Designing a minibinder against an Arthrobacter Hpt domain

A histidine, able both to hydrogen-bond and to pack with its ring, sits in the helical site considered here. The target is an Hpt domain-containing protein from Arthrobacter, and the binder is an 88-residue minibinder. All structures are computer models, and every outcome is predicted from them rather than measured.

Target sequence: MTRRCPPLMSLGQLHDLEDSLGGETEACKGFVSNFVDMWTGRFQRLSTAIRTEDLDGAMDAALSLCAASHMVGAKRLEQCAEELIGMLRTGCLQQASMALPSMGRCGRETVHRLVEDYVMRA

Starting binder, the initial lead: SNLRYYDEEELRGLDPDRVVRRINEVLRANGLPTLSDSLLKRLIDAVARYAMRLEEFREVLAQLGIDDPETQERIYRIIVTEIEIDLR

Folding the sequences together gives this model.
């Protein structure tokens, strides 16, 4: 079965968010820029919680990543975080730890795409 | 207490259009700003599926110019409550 891979981001969902913010493109870019700026800290919080076997903290960090990704239309990162939540719910911390490098790459690609294709676009 | 998140089976009982309508009715009745249908559906998903915390929720409302912390918290609580009611 071919892997089903959502896009890194959805411009359609970002335009919907703009409309929800009263059509203010600069306000929406500010919101997305905040997501971009917070990515490293959010990922580090998740990584630390998994490394220290803090299951409750890891679940909280993963849910926060899902919520933030959902709001900006970061669909691939949202899916990665959802899959991690599934691993954490079954107590599979070793499996979750093995998924972190791939999630880290996905997050970095996502923030680069958001900057290039949305925030910096005229 | 702690915010609840819901799995896919639990979320099947949620009627998004009904919850959006109820939220805006309650907001209006309390003199609070209403939110667009599309934003509310996105927020309902974030709250119900991912247990979006009040602090994360505040960031969304601040971008709408809703900066008063009491107003932000009241809107958040209404959303959480109406989701719970709809899923009962």
């Amino acid at each position: 079965m071919t892997r089903r891979c959502p896009p890194l981001m959805s411009l359609g969902q970002l335009h919907d968010l703009e409309d929800s913010l009263g059509g203010e493109t600069e306000a929406c870019k500010g919101f997305v820029s905040n997501f971009v700026d917070m990515w490293t800290g959010r990922f580090q919080r998740l990584s630390t919680a998994i490394r220290t076997e803090d299951l409750d903290g890891a679940m909280d960090a993963a849910l926060s990543l899902c919520a933030a990704s959902h709001m900006v239309g970061a669909k691939r990162l949202e899916q990665c975080a959802e899959e991690l939540i599934g691993m954490l719910r079954t107590g599979c911390l070793q499996q979750a730890s093995m998924a972190l490098p791939s999630m880290g790459r996905c997050g970095r690609e996502t923030v680069h795409r958001l900057v290039e294709d949305y925030v910096m676009r005229a | 207490s702690n915010l609840r998140y819901y799995d896919e089976e639990e979320l099947r009982g949620l009627d998004p259009d009904r919850v959006v309508r109820r939220i805006n009715e309650v907001l209006r009745a309390n003199g609070l700003p209403t939110l667009s249908d599309s934003l509310l559906k996105r927020l309902i998903d974030a709250v119900a599926r991912y247990a979006m915390r009040l602090e994360e929720f505040r960031e969304v409302l601040a971008q709408l110019g809703i900066d008063d912390p009491e107003t932000q918290e009241r809107i958040y609580r209404i959303i959480v409550t109406e989701i719970e009611i709809d899923l009962r």

Replacements are always in the binder, and each mutant is compared with the current lead.

Problem: Does R42M, in helix 3, give the target a stronger partner than the current lead?

Solution: No, a far weaker one is predicted. Binder Arg42 hydrogen-bonds to the backbone of target Gln13 and Met71 and packs against Leu17 and Met71. Methionine keeps the packing and reaches Ser20, but forms no such bonds. Binder Ser38, Leu43 and Asp45 also lose contacts, which suggests a wider loosening that a new salt bridge from binder Glu59 to the target's own Arg42 cannot offset.

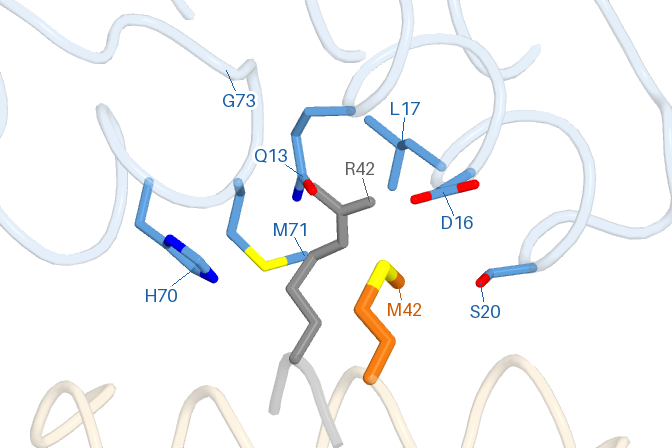
R42M near target Gln13, Leu17 and Met71, with the old side chain gray, the new one orange and target residues blue. Throughout, dashed lines are the polar contacts of just the one model drawn; the text follows the consensus of the predictions, so the two can differ.

Problem: Would R42F likely compromise the binder's hold on the target?

Solution: Yes, severely, according to the prediction. With phenylalanine in place of arginine, no reliable bound arrangement emerges. A rigid ring may fit poorly beside target Leu17 and Met71.

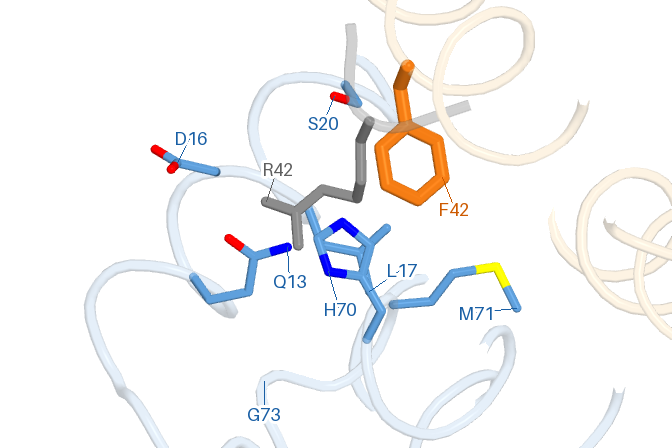
R42F with target Gln13, Leu17 and Met71.

Problem: Does E56V, in helix 4, leave the target bound more firmly?

Solution: No, less firmly in the model. Binder Glu56 hydrogen-bonds to and packs against target Ser64, whereas valine only grazes Ser64, Ala68 and Arg42 of the target. Binder Glu59 gains a salt bridge to that arginine, but valine may be too short to maintain useful contact.

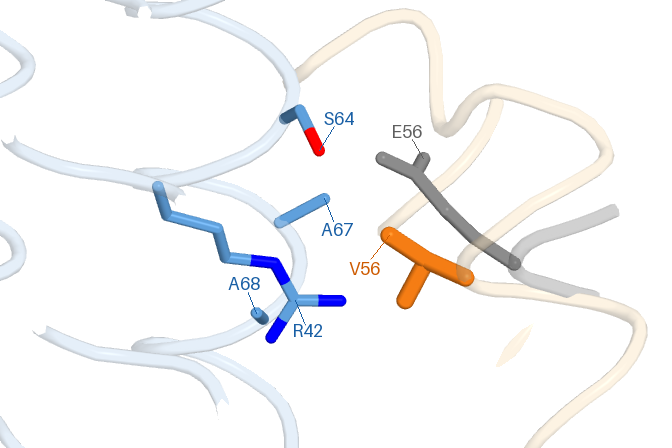
E56V with target Arg42, Ser64 and Ala68.

Problem: Should I expect Y50F, in helix 3, to boost binding?

Solution: No, expect a steep decline. Binder Tyr50 lies against target Cys66, Ala67, His70, Glu78 and Glu82, hydrogen-bonding to the glutamates. Phenylalanine keeps most of the packing but lacks the hydroxyl for those bonds. They appear to matter greatly, since a new salt bridge from binder Arg49 to Glu82 does not compensate.

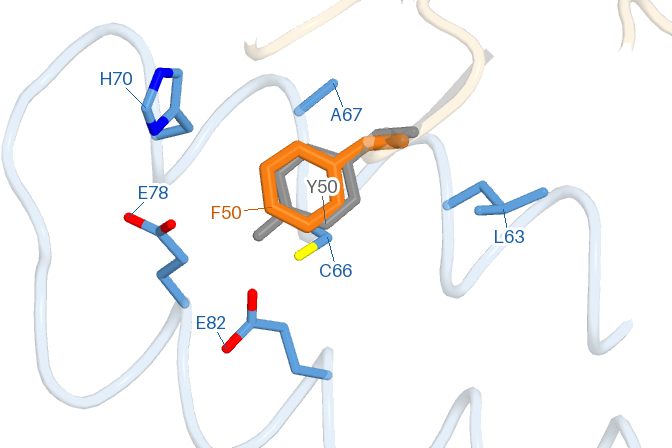
Y50F with target His70, Glu78 and Glu82.

Problem: What happens to affinity when E56H is introduced?

Solution: Predicted affinity holds steady. Histidine gives up the hydrogen bond to target Ser64 and rests against Ala67 and Ala68 instead. That bond therefore seems dispensable if the replacement makes solid contact, as valine does not.

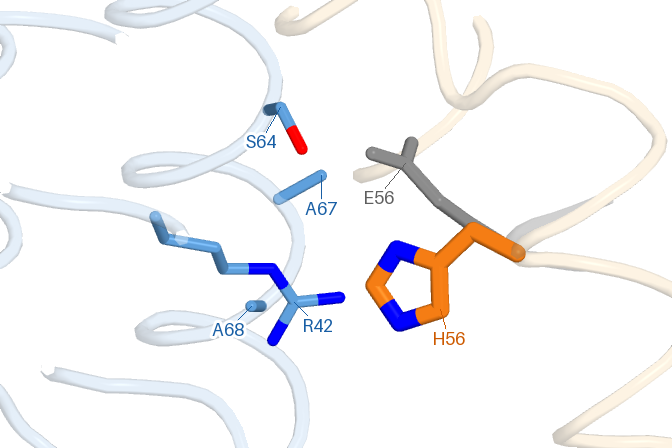
E56H with target Ser64, Ala67 and Ala68.

Problem: Does R42W make a stronger partner for the target?

Solution: No, the computed partner is much weaker. As with phenylalanine, the model settles on no trustworthy placement of the binder. Tryptophan is probably too bulky for the space arginine occupies by target Gln13 and Met71.

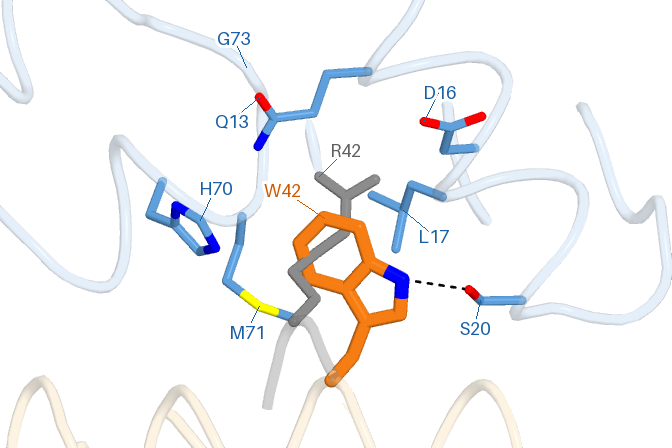
R42W with target Gln13, Leu17 and Met71.

Problem: Would D45I, in helix 3, loosen the binder's hold?

Solution: Unlikely; the hold is predicted to tighten, and this mutant becomes the current lead. Both aspartate and isoleucine pack against target His70, but a nonpolar side chain may cover the ring at less cost than a charge that must shed water. Binder Arg49 also gains a salt bridge to target Glu82, while binder Leu39 eases away from Ser20.

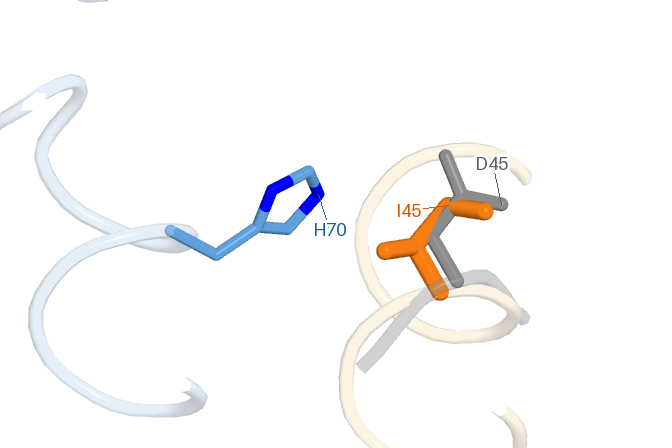
D45I with target His70.

Problem: Is the target bound more firmly with L39A, in helix 3?

Solution: No, the modelled binding is less firm. Binder Leu39 now only brushes target Leu17, Ser20 and Met71. With alanine, its backbone hydrogen-bonds to Ser20, and binder Ser38 bonds to the backbone of target Asp16. These gains do not explain the decline; perhaps leucine supports the binder's own fold.

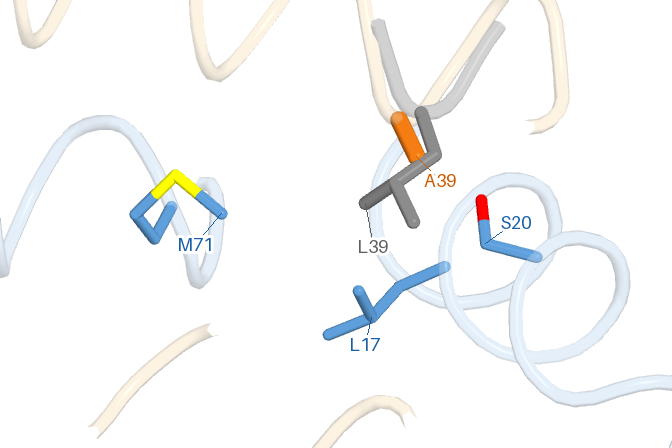
L39A with target Leu17, Ser20 and Met71.

Problem: Should I expect a boost from L43W, also in helix 3?

Solution: No, expect binding to drop sharply. Tryptophan packs against target Met71 as leucine does, and binder Leu39 regains its contact with Ser20. The contacts offer no explanation, though the large indole may strain its surroundings.

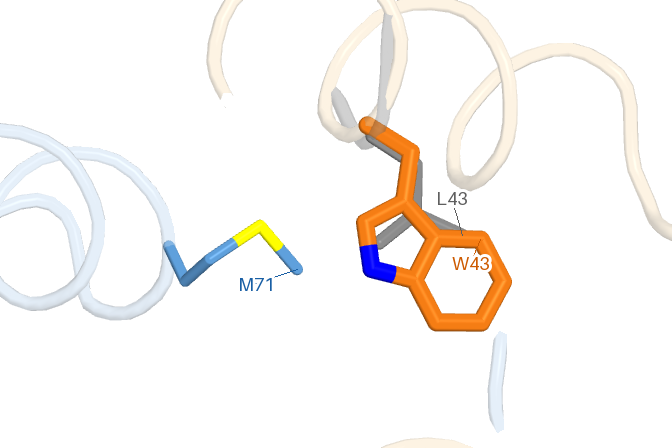
L43W with target Met71.

Problem: What does R42L do to affinity?

Solution: Predicted affinity rises, and the current lead now carries D45I+R42L. Leucine loses arginine's hydrogen bonds to the backbone of target Gln13 and Met71, yet still packs against both residues, keeps its own backbone bond to His70 and adds packing there. Binder Leu64 also gains contact with target Phe31.

Arginine's bonds are evidently not essential. A compact, branched shape may fit better than methionine or a ring, although those were tried without Ile45.

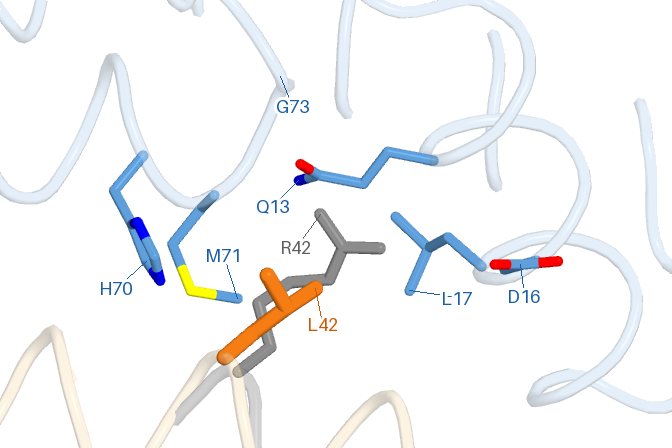
R42L with target Gln13, His70 and Met71.

Problem: Does S38A, in helix 3, give the target a stronger partner?

Solution: No, an equivalent one is predicted. Binder Ser38 hydrogen-bonds to target Ser20, while alanine merely skims Asp16 and Ser20. The bond seems to add little, perhaps because water can replace it.

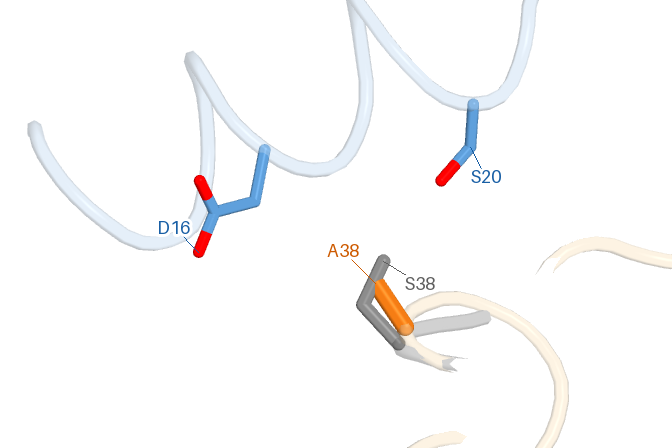
S38A with target Asp16 and Ser20.

Problem: Is L43F likely to compromise the hold?

Solution: Unlikely; the modelled hold stays about the same. Phenylalanine takes over leucine's packing against target Met71. Given the tryptophan result, this position appears to accept a ring only up to a certain size.

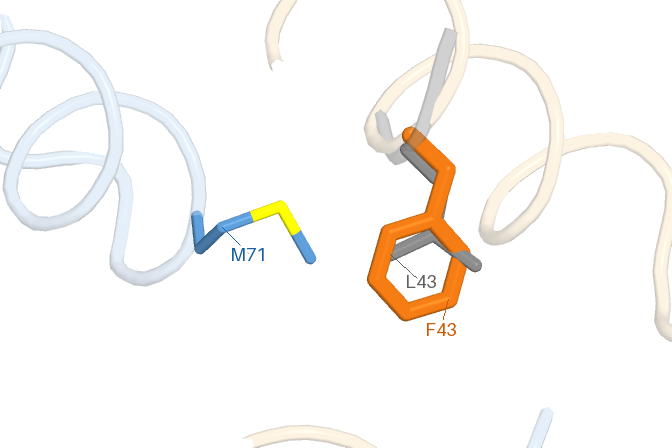
L43F with target Met71.

Problem: Does T34A, in a loop, leave the target more firmly bound?

Solution: No, about as firmly, by computation. Neither threonine nor alanine makes lasting contact with the target, so the interface probably has little to gain or lose here.

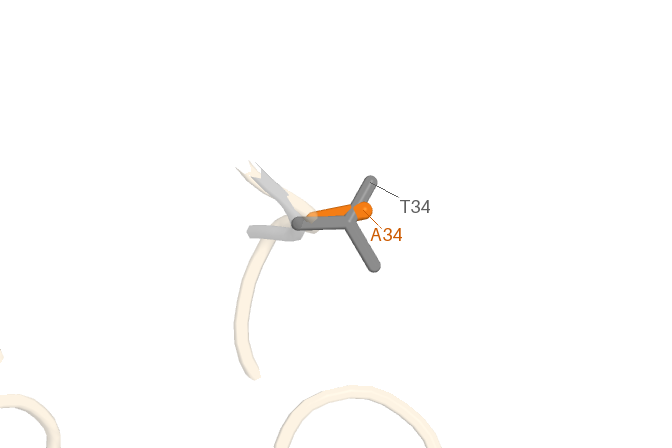
T34A, with no target residue close enough to draw.

Problem: Can I expect A46E, in helix 3, to improve binding?

Solution: No, expect a large decline. Binder Ala46 lightly touches target Ala67, His70 and Met71. Glutamate hydrogen-bonds to His70 and packs against it and Met71, but the binder shifts. Despite new contacts from binder Leu39, Tyr50 and Arg53, binder Tyr5 loses its hydrogen bond to target Arg89, and binder Ser36 lets go of Ser20. A long, charged side chain probably cannot fit without displacing the helix.

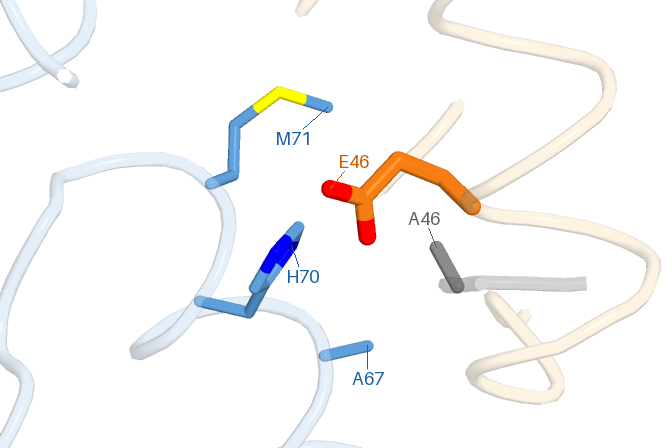
A46E with target Ala67, His70 and Met71.

Problem: What happens to affinity with Y50R?

Solution: Computed affinity falls steeply. Arginine might seem suited to target Glu78 and Glu82, but the binder docks differently, with Arg50 forming a salt bridge to target Asp60 and a backbone hydrogen bond to Ser64. Together with Y50F, this suggests that the site needs both tyrosine's ring and its hydroxyl.

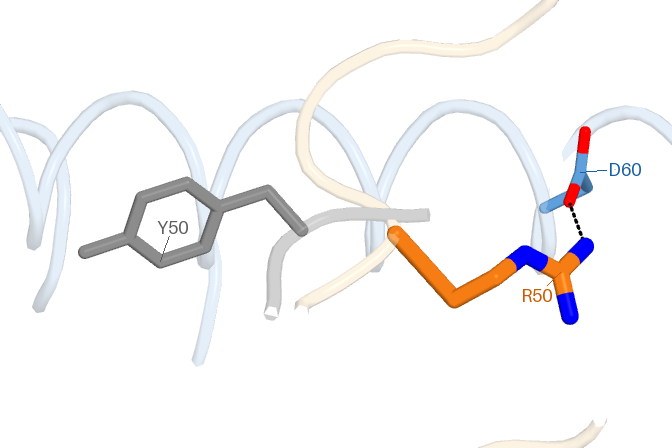
Y50R with target Asp60, the old binder laid onto the new pose.

Problem: Does S38Y yield a stronger partner?

Solution: No, a comparable one in the prediction. Tyrosine trades serine's hydrogen bond to target Ser20 for packing against Gln13, Asp16 and Leu17, while binder Leu42 loses its contact with Gln13. These changes may cancel, and as with alanine, the position looks permissive.

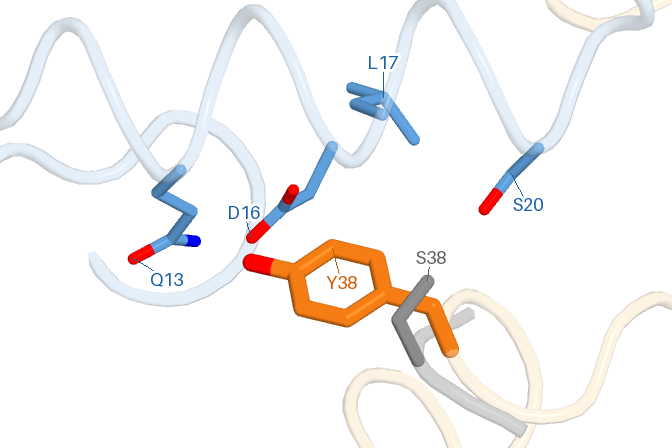
S38Y with target Gln13, Asp16, Leu17 and Ser20.

The best design overall is D45I+R42L, predicted to bind far better than the start, with a confidently modelled interface.

Final binder: SNLRYYDEEELRGLDPDRVVRRINEVLRANGLPTLSDSLLKLLIIAVARYAMRLEEFREVLAQLGIDDPETQERIYRIIVTEIEIDLR

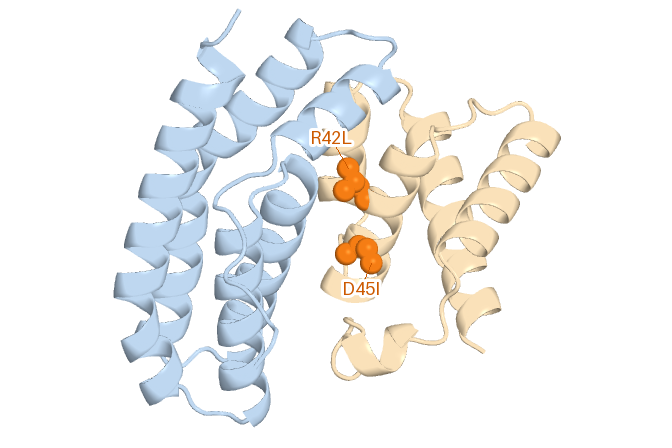
The final complex, with the target pale blue, the binder pale orange and the changed side chains as orange spheres.

The predictions favor a binder whose helix 3 covers target His70 and Met71 with moderately sized nonpolar side chains: leucine at 42, isoleucine at 45, and leucine or phenylalanine at 43. They favor a small alanine at 46, leucine at 39, and tyrosine at 50 to lie against His70 and hydrogen-bond to target Glu78 and Glu82. Position 56 accepts glutamate or histidine, while 34 and 38 tolerate the replacements tried.

Other modelled contacts, untested by replacement, include binder Tyr5 with target Leu63 and Arg89, binder Ser36 with Ser20, binder Arg49 with Glu82, and binder Val60, Gln63 and Leu64 around target Phe31. The predictions argue against methionine or large rings at 42, tryptophan at 43, glutamate at 46, alanine at 39, valine at 56, and exchanging Tyr50 for phenylalanine or arginine.